The binder covered a mostly helical surface of DNA-directed RNA polymerase subunit omega from Campylobacterales, where a hydrophobic patch lay between clusters of lysines and acidic residues. It was an antibody Fv, numbered here sequentially along each chain, and its residues are always marked heavy or light. All structures and binding outcomes below were computed, not measured.

Target sequence: MDTLRTEEIAAKALKRVHNDRYLLASLIFERVKELGEGAKPLVDMDVKTYKLPDIAMREIAEGKVELTSIEDRE

Starting design: VH: QVQLVQSGAEVVKPGASVKVSCKASGYTFDFHILHWVRQAPGQGLEWIGSIIVDFGIPNYAQKFQGRATLTVDTSISTAYMELSRLRSDDTAVYYCTRFSGKYGFYFDVWGKGTTVTVSS VL: DIVMTQTPLSLSVTPGQPASISCKSSQSLQNSYGINYFSWYLQKPGQSPQSLIYKVSDRASGVPDRFSGSGSGTDFTLKISRVEAEDVGVYYCGQSYRLPLTFGSGTKVEIK

Folding the sequences together gives this model.
Amino acid sequence: MDTLRTEEIAAKALKRVHNDRYLLASLIFERVKELGEGAKPLVDMDVKTYKLPDIAMREIAEGKVELTSIEDRE
Amino acid sequence: QVQLVQSGAEVVKPGASVKVSCKASGYTFDFHILHWVRQAPGQGLEWIGSIIVDFGIPNYAQKFQGRATLTVDTSISTAYMELSRLRSDDTAVYYCTRFSGKYGFYFDVWGKGTTVTVSS
Amino acid sequence: DIVMTQTPLSLSVTPGQPASISCKSSQSLQNSYGINYFSWYLQKPGQSPQSLIYKVSDRASGVPDRFSGSGSGTDFTLKISRVEAEDVGVYYCGQSYRLPLTFGSGTKVEIK
């Protein structure tokens, strides 16, 4: 059950980044750091219950992460 | 005890491929991001790429894009790094290392390394 | 890519004396929350690298308090208050702020 939902979420997140796996991995890397430092999840998932990469993936899949704002960090 | 156990040394010819394994034990494999780092003889550390284990999604340094392939088999808690079209300057020790989990942002566990020698 | 410039390239230290290693990044490693994604690693002879310091100043598990880190933004320093024989090896700085992850060229620390 969780494996099937995981694949669906990943596919949705990948579509959000126009199938750019490098960008997807970079966004997850950045967001996992923020969540680990105490940032509030942007989805209804508790950091004590869920894996941080799963929270980040869900946030991207639901369009909660701005692609332009990540590029602006340079 | 947390461990990353790597496959043994490889001697390969230029143009060939090599596949290094990294078996994890003592922790929940799919909770972490796994990274691969190499070190040429007498040189510093070079990041090859990472894989988000739970999703099987890799990321690569630009230098290795198209030559490196990172995969995982979660049923046996094992990660793999394959490097193709090897050159003499790919001779190095290849490490798998995990990025620390929920609250850390550093490499807290390292494999012992796999020496890959590319020899004509 | 963020370039990490490490100085000196080598140190020869009398046992019990202090040592200091500098690392500079080509861009700030500080996020909007003030956290610097900067670490120090030690590679002892014949071993894998091991984490020494993370987030600039936090010691990894089991690291003695004679190791201290300081700095912010682009300038970072590792200090060893009294160098011991087991401290020999190559020290690397590294950033985990942006992919690709990058490291300094290393500082070899020896006992004279």

In the starting model, heavy I52, heavy F99, heavy F105, light L99 and light L101 covered the patch around target A25, I28, F29 and V32. On one flank, two heavy-chain aspartates paired with target K51. On the other, the light chain met target K33 and E37. Each mutant was built on the best design so far, the incumbent, and compared with it.

## Heavy I52W and light Y37A

Heavy I52, in CDR-H2, sat against target A25, I28 and P53, while light Y37, in CDR-L1, leaned on target K33. With tryptophan and alanine in their respective places, the prediction was weakened binding.

The mutant could not be placed reliably on the target. Tryptophan may have crowded its site, or alanine may have left the lysine unsupported.

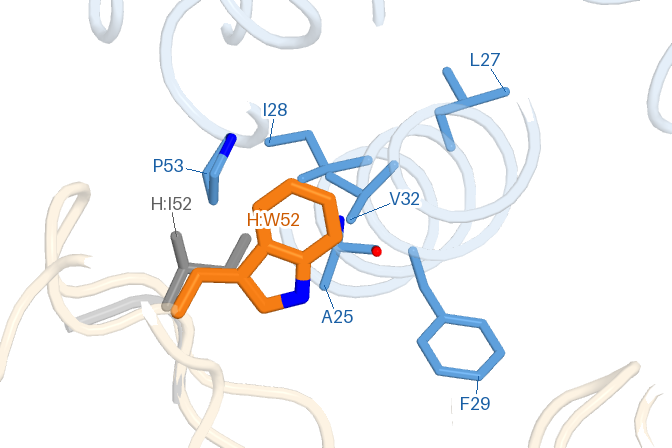
Heavy I52W laid onto the earlier pose, with the old side chain gray, the new one orange, and target residues including A25, I28 and P53 blue. Dashes in these pictures mark polar contacts in a single prediction; a bond that most other predictions lack is treated as absent in the text.

## Heavy F105L

Heavy F105, in CDR-H3, lay across target V32, K33 and E37. The F105L mutant was predicted to bind more weakly than the incumbent.

No dependable pose emerged. Leucine is still hydrophobic, so the size or flatness of the ring probably mattered.

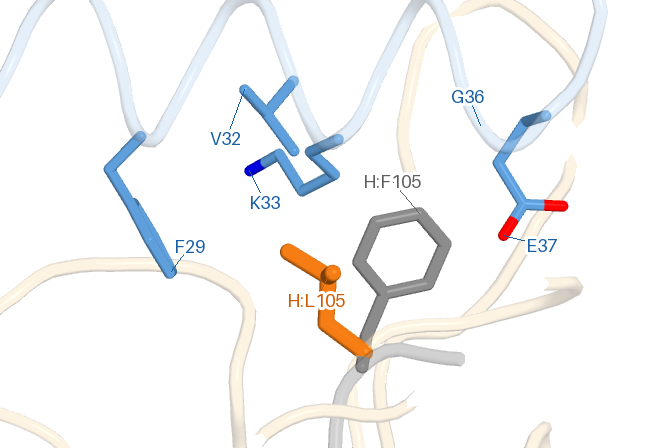
Heavy F105L beside target F29, V32, K33 and E37.

## Heavy D30Y and F105I

Heavy D30, in CDR-H1, formed a salt bridge with target K51, and heavy F105 covered the helix around target K33. Adding D30Y and F105I was expected to make binding weaker.

The binding geometry was uncertain. Losing the charge pair, the ring or both could have been responsible.

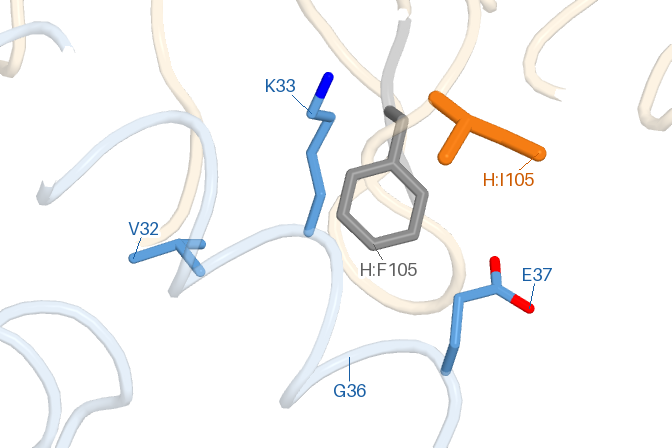
Heavy F105I near target V32, K33, G36 and E37.

## Heavy I52F

This mutation put phenylalanine where heavy I52 touched target A25, I28 and P53. Predicted binding weakened relative to the incumbent.

The model gave no trustworthy arrangement, but both aromatic replacements had now appeared in losing mutants, suggesting limited room here.

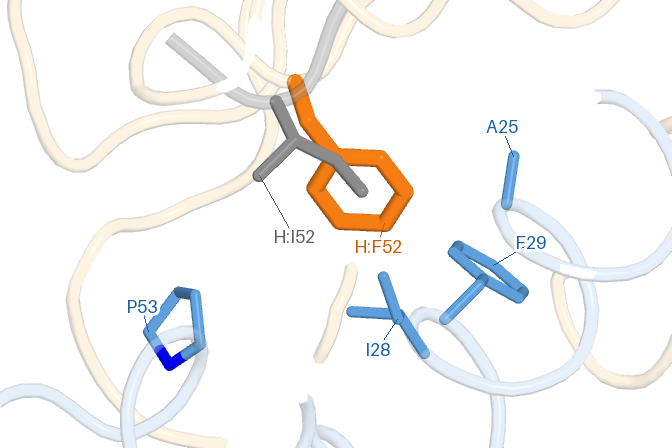
Heavy I52F among target A25, I28, F29 and P53.

## Light Y97P

Light Y97, in CDR-L3, hydrogen-bonded to target K33 through its backbone. Modelled binding of the Y97P mutant was weaker than the incumbent's.

Its contacts could not be established. Proline restricts backbone shape and may have bent the loop away from the lysine.

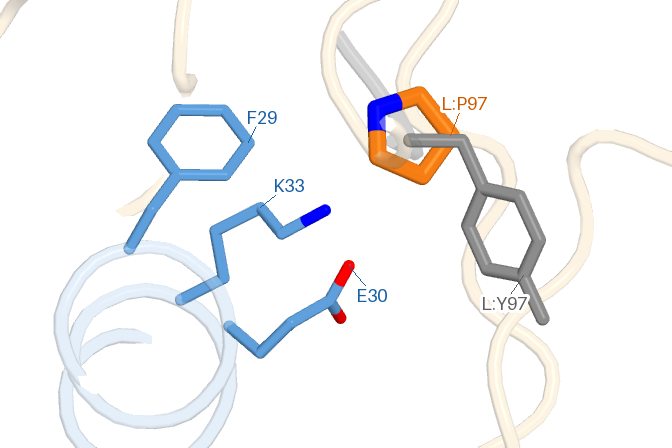
Light Y97P laid onto the earlier pose, with target F29, E30 and K33.

## Heavy D30N and D54Q

Heavy D30 and heavy D54, the latter in CDR-H2, both made salt bridges to target K51. Heavy D54 also sat near a like charge, target D54. Swapping in the neutral amides D30N and D54Q was predicted to leave binding about the same, so the incumbent stayed.

Heavy N30 still touched target K51, and heavy Q54 hydrogen-bonded to target K51 and D54. Light L99 lost contact with target S26. New hydrogen bonds and reduced repulsion plausibly offset the missing salt bridges.

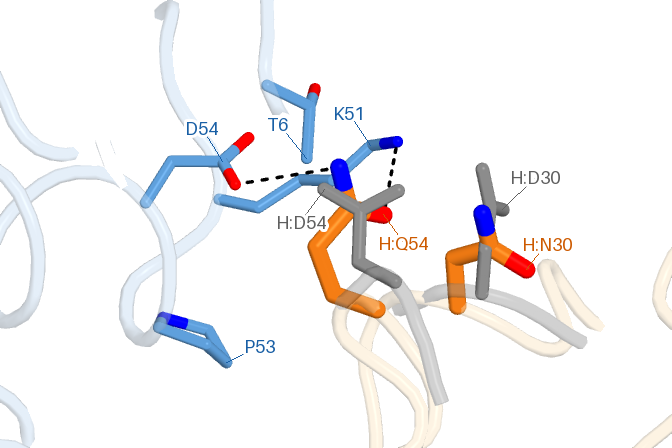
Heavy D54Q and D30N around target K51, P53 and D54.

## Heavy N59R and Y103F

Heavy N59, in CDR-H2, rested on target Y22 and A25, while heavy Y103, in CDR-H3, grazed target G36 and E37. For N59R with Y103F, the computed verdict was weaker binding.

The complex was too uncertain to interpret. Arginine may have been too long for the site, though the lost tyrosine hydroxyl could also have mattered.

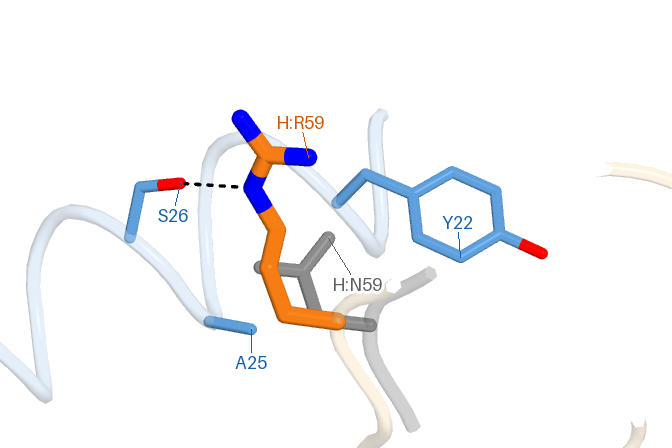
Heavy N59R next to target Y22, A25 and S26.

## Heavy D30A and light Y37K

Heavy D30A removed an acid paired with target K51, and light Y37K replaced the ring lying against target K33. This mutant's predicted binding fell below the incumbent's.

No reliable pose was found. Both mutations made the binder more positive near target lysines, a plausible electrostatic penalty.

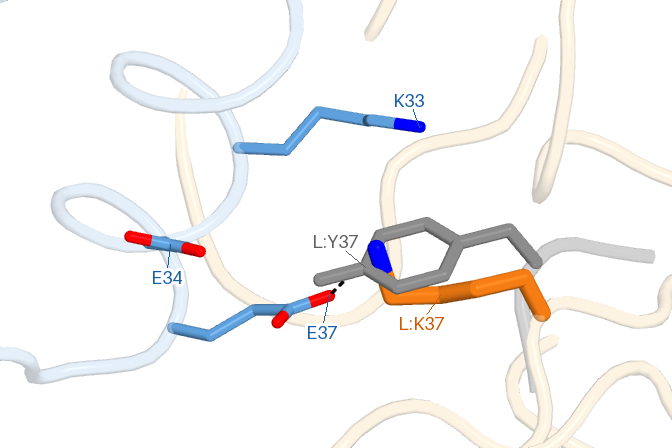
Light Y37K near target K33, E34 and E37.

## Heavy H35M and F105Y

Heavy H35, in CDR-H1, only brushed target F29, while heavy F105 contacted target V32, K33 and E37. Adding H35M and F105Y was expected to make no real difference to binding, and neither was kept.

Heavy M35 settled against target F29. Heavy Y105 retained target K33 and E37, lost V32 and hydrogen-bonded to the backbone of target G36. Keeping the ring seemed acceptable, although the methionine could have masked a cost.

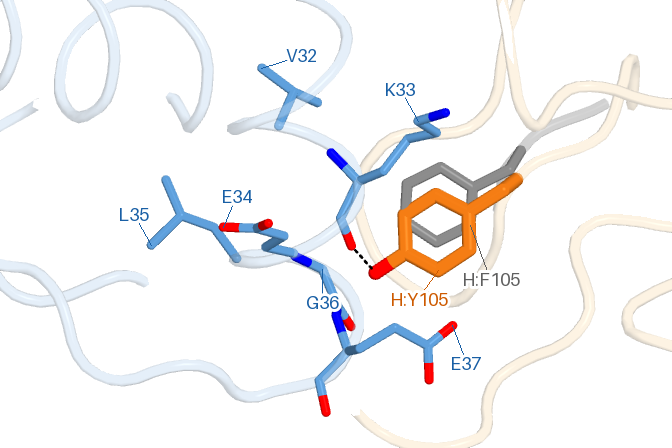
Heavy F105Y along the target stretch from V32 to E37.

## Heavy F105M

Here flexible methionine replaced the heavy F105 ring over target V32, K33 and E37. The prediction was weakened binding, leaving the starting design as incumbent.

The mutant had no convincing pose. Together with the leucine and isoleucine results, this suggested a preference for an aromatic face against the helix.

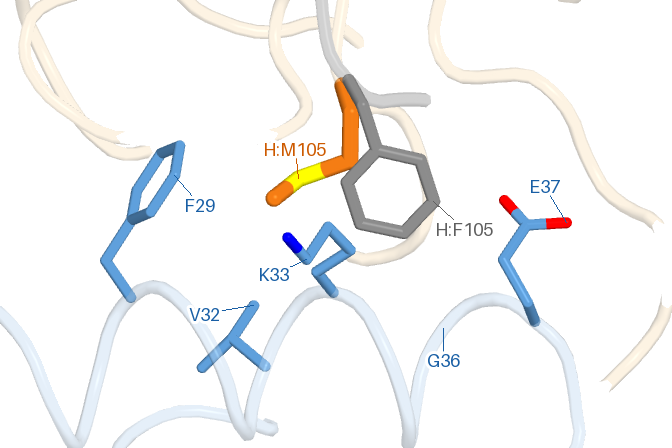
Heavy F105M with target F29, V32, K33 and E37.

## Light Y33K and S96T

Light Y33, in CDR-L1, skimmed target E34 and A39. Light S96, in CDR-L3, made a backbone hydrogen bond to target K33. The mutant with Y33K and S96T was predicted to bind more strongly and became the incumbent.

Light T96 kept that bond, while light K33 found no lasting partner, so the contacts did not explain the gain. Attraction to nearby target glutamates or a steadier loop might have contributed.

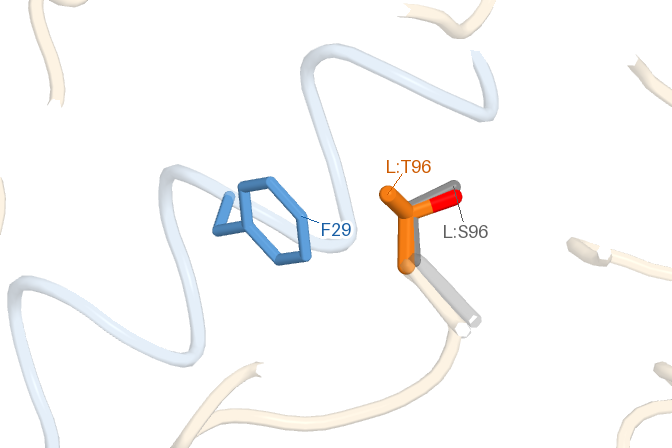
Light S96T beside target F29.

## Heavy I57L

Heavy I57, in CDR-H2, made only glancing contact with target R21, L24 and M57. Adding I57L was expected to tighten binding, and it was carried forward.

Heavy L57 now nestled against target L24. Elsewhere, light Y37 gained a hydrogen bond to target E37, and heavy F105 lost a contact with target G36. Leucine is the same size as isoleucine but branches farther from the backbone, which probably suited this hydrophobic spot.

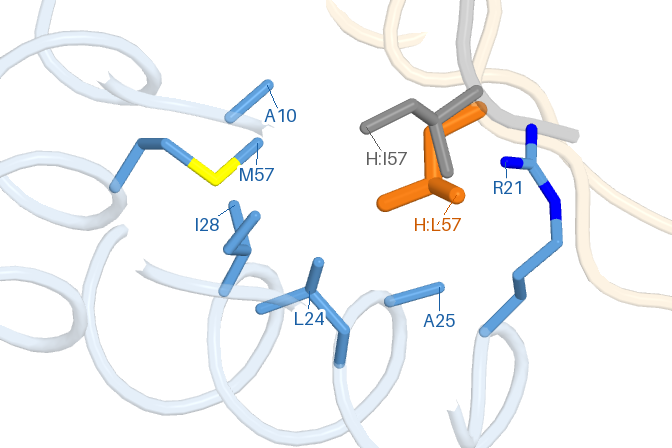
Heavy I57L among target R21, L24, A25 and M57.

## Heavy I52V and F55Y

In the incumbent, heavy I52 touched target I28 and P53, and its loop neighbour heavy F55 touched target T6, A10, D54 and M57. With I52V and F55Y, computed binding was essentially unchanged, and the pair was dropped.

Heavy V52 kept both contacts, and heavy Y55 hydrogen-bonded to target D54. Heavy I33 and heavy H35 also closed in on target F29. These conservative changes apparently preserved the fit, or their effects cancelled.

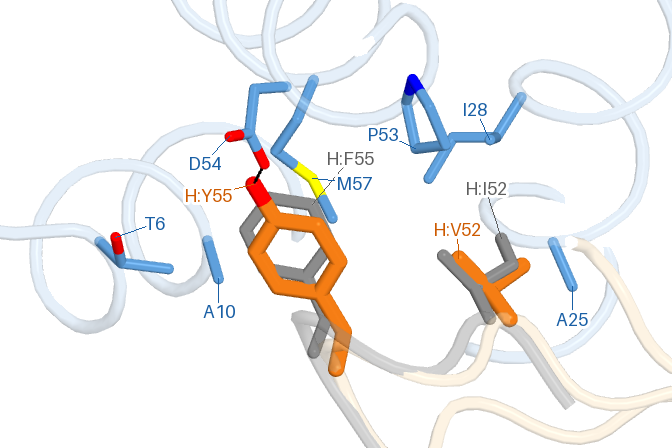
Heavy F55Y and I52V with target T6, A10, I28, P53, D54 and M57.

## Heavy I33F and K102Y

Heavy I33, in CDR-H1, scarcely reached target F29, and heavy K102, in CDR-H3, now only grazed target G36 and L52. The mutant carrying I33F and K102Y had stronger predicted binding and took over as incumbent.

Heavy F33 pressed against target F29 and V32, and heavy Y102 covered target V32, L52 and P53. Heavy F105 shifted from target E37 toward F29 and V32, while light L101 lost target F29. Fuller coverage of the hydrophobic patch was the likely benefit, though neither ring was tested alone.

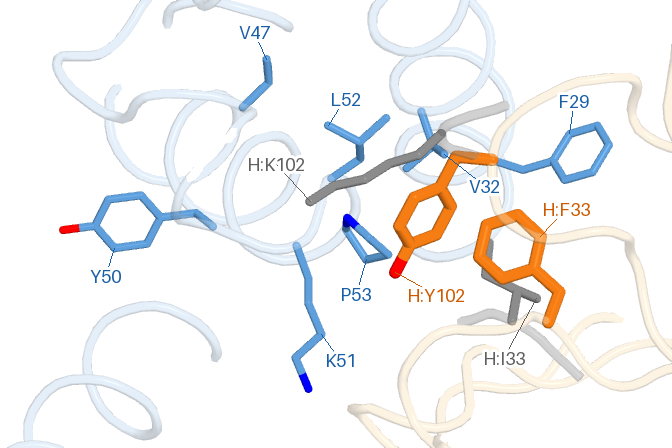
Heavy K102Y and I33F around target F29, V32, L52 and P53.

## Heavy P58L

Heavy P58, in CDR-H2, lay at the fringe of target R21, Y22 and A25. Adding P58L was expected to weaken binding.

Leucine gained no firm contact, and heavy Y102 slipped off target V32 and P53. The proline may have held a loop shape that helped seat the rest of the binder.

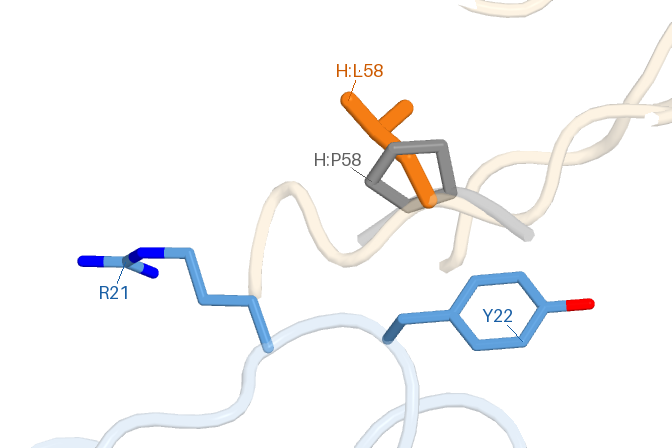
Heavy P58L near target R21 and Y22.

## Heavy Y103G and light Y37R

Heavy Y103 rested on target G36. Light Y37 lay against target K33 and E37, hydrogen-bonding to the latter. With glycine and arginine in their respective places, the prediction was far weaker binding.

Light R37 made salt bridges to target E30 and E37 but sat close to the positive target K33. Heavy G103 hardly reached target G36, and heavy Y102 lost target V32, L52 and P53. Glycine may have loosened CDR-H3, and repulsion may have added to the cost.

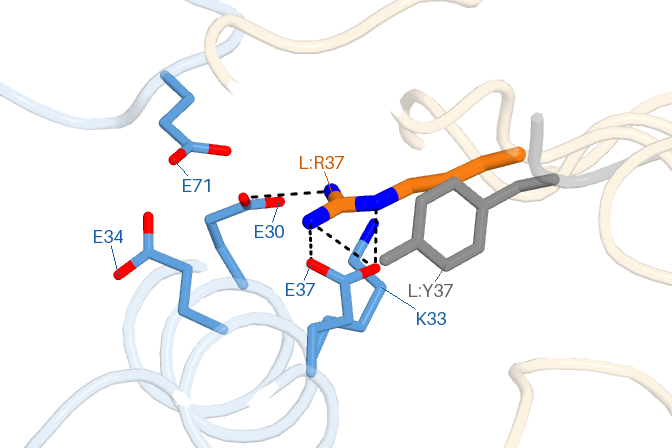
Light Y37R among target E30, K33, E34 and E37.

## Light K33F and L99F

Light K33, introduced earlier, hovered near target E37, G38 and A39. Light L99, in CDR-L3, contacted target S26 and F29. The mutant with phenylalanine at both positions was predicted to bind more strongly than the incumbent and replaced it.

Light F33 lay against target E34, E37 and A39, while light F99 kept the leucine's partners. Light K55 gained a salt bridge to target E37, and light L101 regained target F29. Losses included the hydrogen bond from light N31 to target E37 and the contact between heavy F33 and target V32. Broader packing probably helped, but the credit could not be divided.

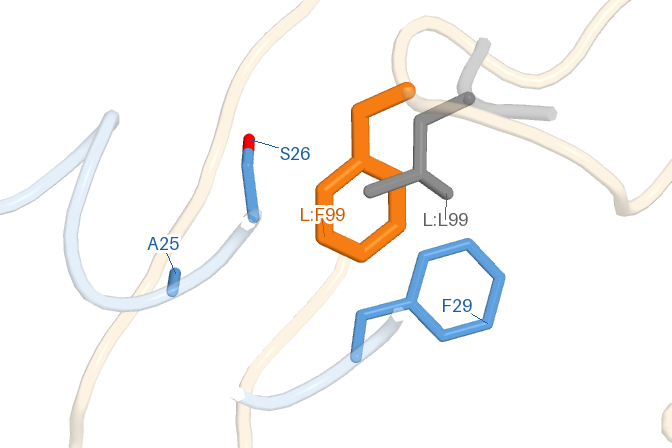
Light L99F beside target A25, S26 and F29.

## What the predictions favored

That mutant was the best overall, with a confidently modelled interface and far better predicted binding than the start. It carried heavy I33F, I57L and K102Y, plus light Y33F, S96T and L99F.

Final design: VH: QVQLVQSGAEVVKPGASVKVSCKASGYTFDFHFLHWVRQAPGQGLEWIGSIIVDFGLPNYAQKFQGRATLTVDTSISTAYMELSRLRSDDTAVYYCTRFSGYYGFYFDVWGKGTTVTVSS VL: DIVMTQTPLSLSVTPGQPASISCKSSQSLQNSFGINYFSWYLQKPGQSPQSLIYKVSDRASGVPDRFSGSGSGTDFTLKISRVEAEDVGVYYCGQTYRFPLTFGSGTKVEIK

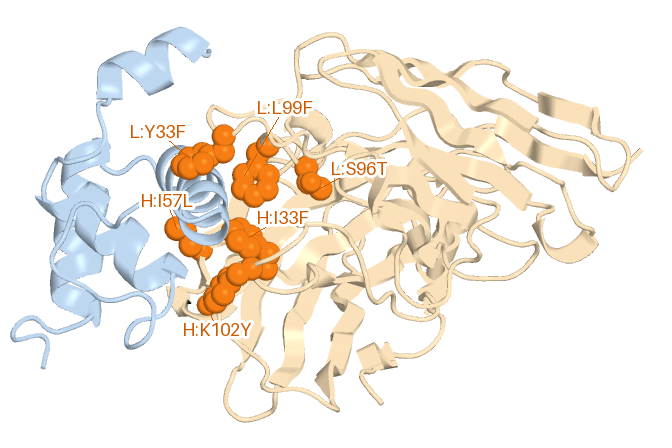
The final complex, with the target pale blue, the binder pale orange and side chains that differ from the start as orange spheres.

The predictions favored aromatic coverage of the target's hydrophobic centre. Heavy F33, heavy F99, heavy F105 and light F99 surrounded target F29, and heavy Y102 extended the cover across target V32, L52 and P53. Near target L24, A25 and I28, aliphatic side chains fitted well: isoleucine or perhaps valine at heavy 52, and leucine at heavy 57, beside the ring of heavy F55.

The charged flanks took a mix of packing and polar contacts. Target K33 met the backbones of light T96 and light Y97 and the ring of light Y37, while target E37 met light F33, light Y37 and light K55. Target K51 accepted either acids or neutral amides at heavy 30 and 54.

The predictions disfavored rings at heavy 52, non-aromatic replacements at heavy 105, proline at light 97 and leucine in place of heavy P58. Replacing light Y37, heavy Y103 or heavy N59 also looked risky, although each was changed only alongside another mutation. New salt bridges did not rescue predicted binding when hydrophobic packing was lost with them.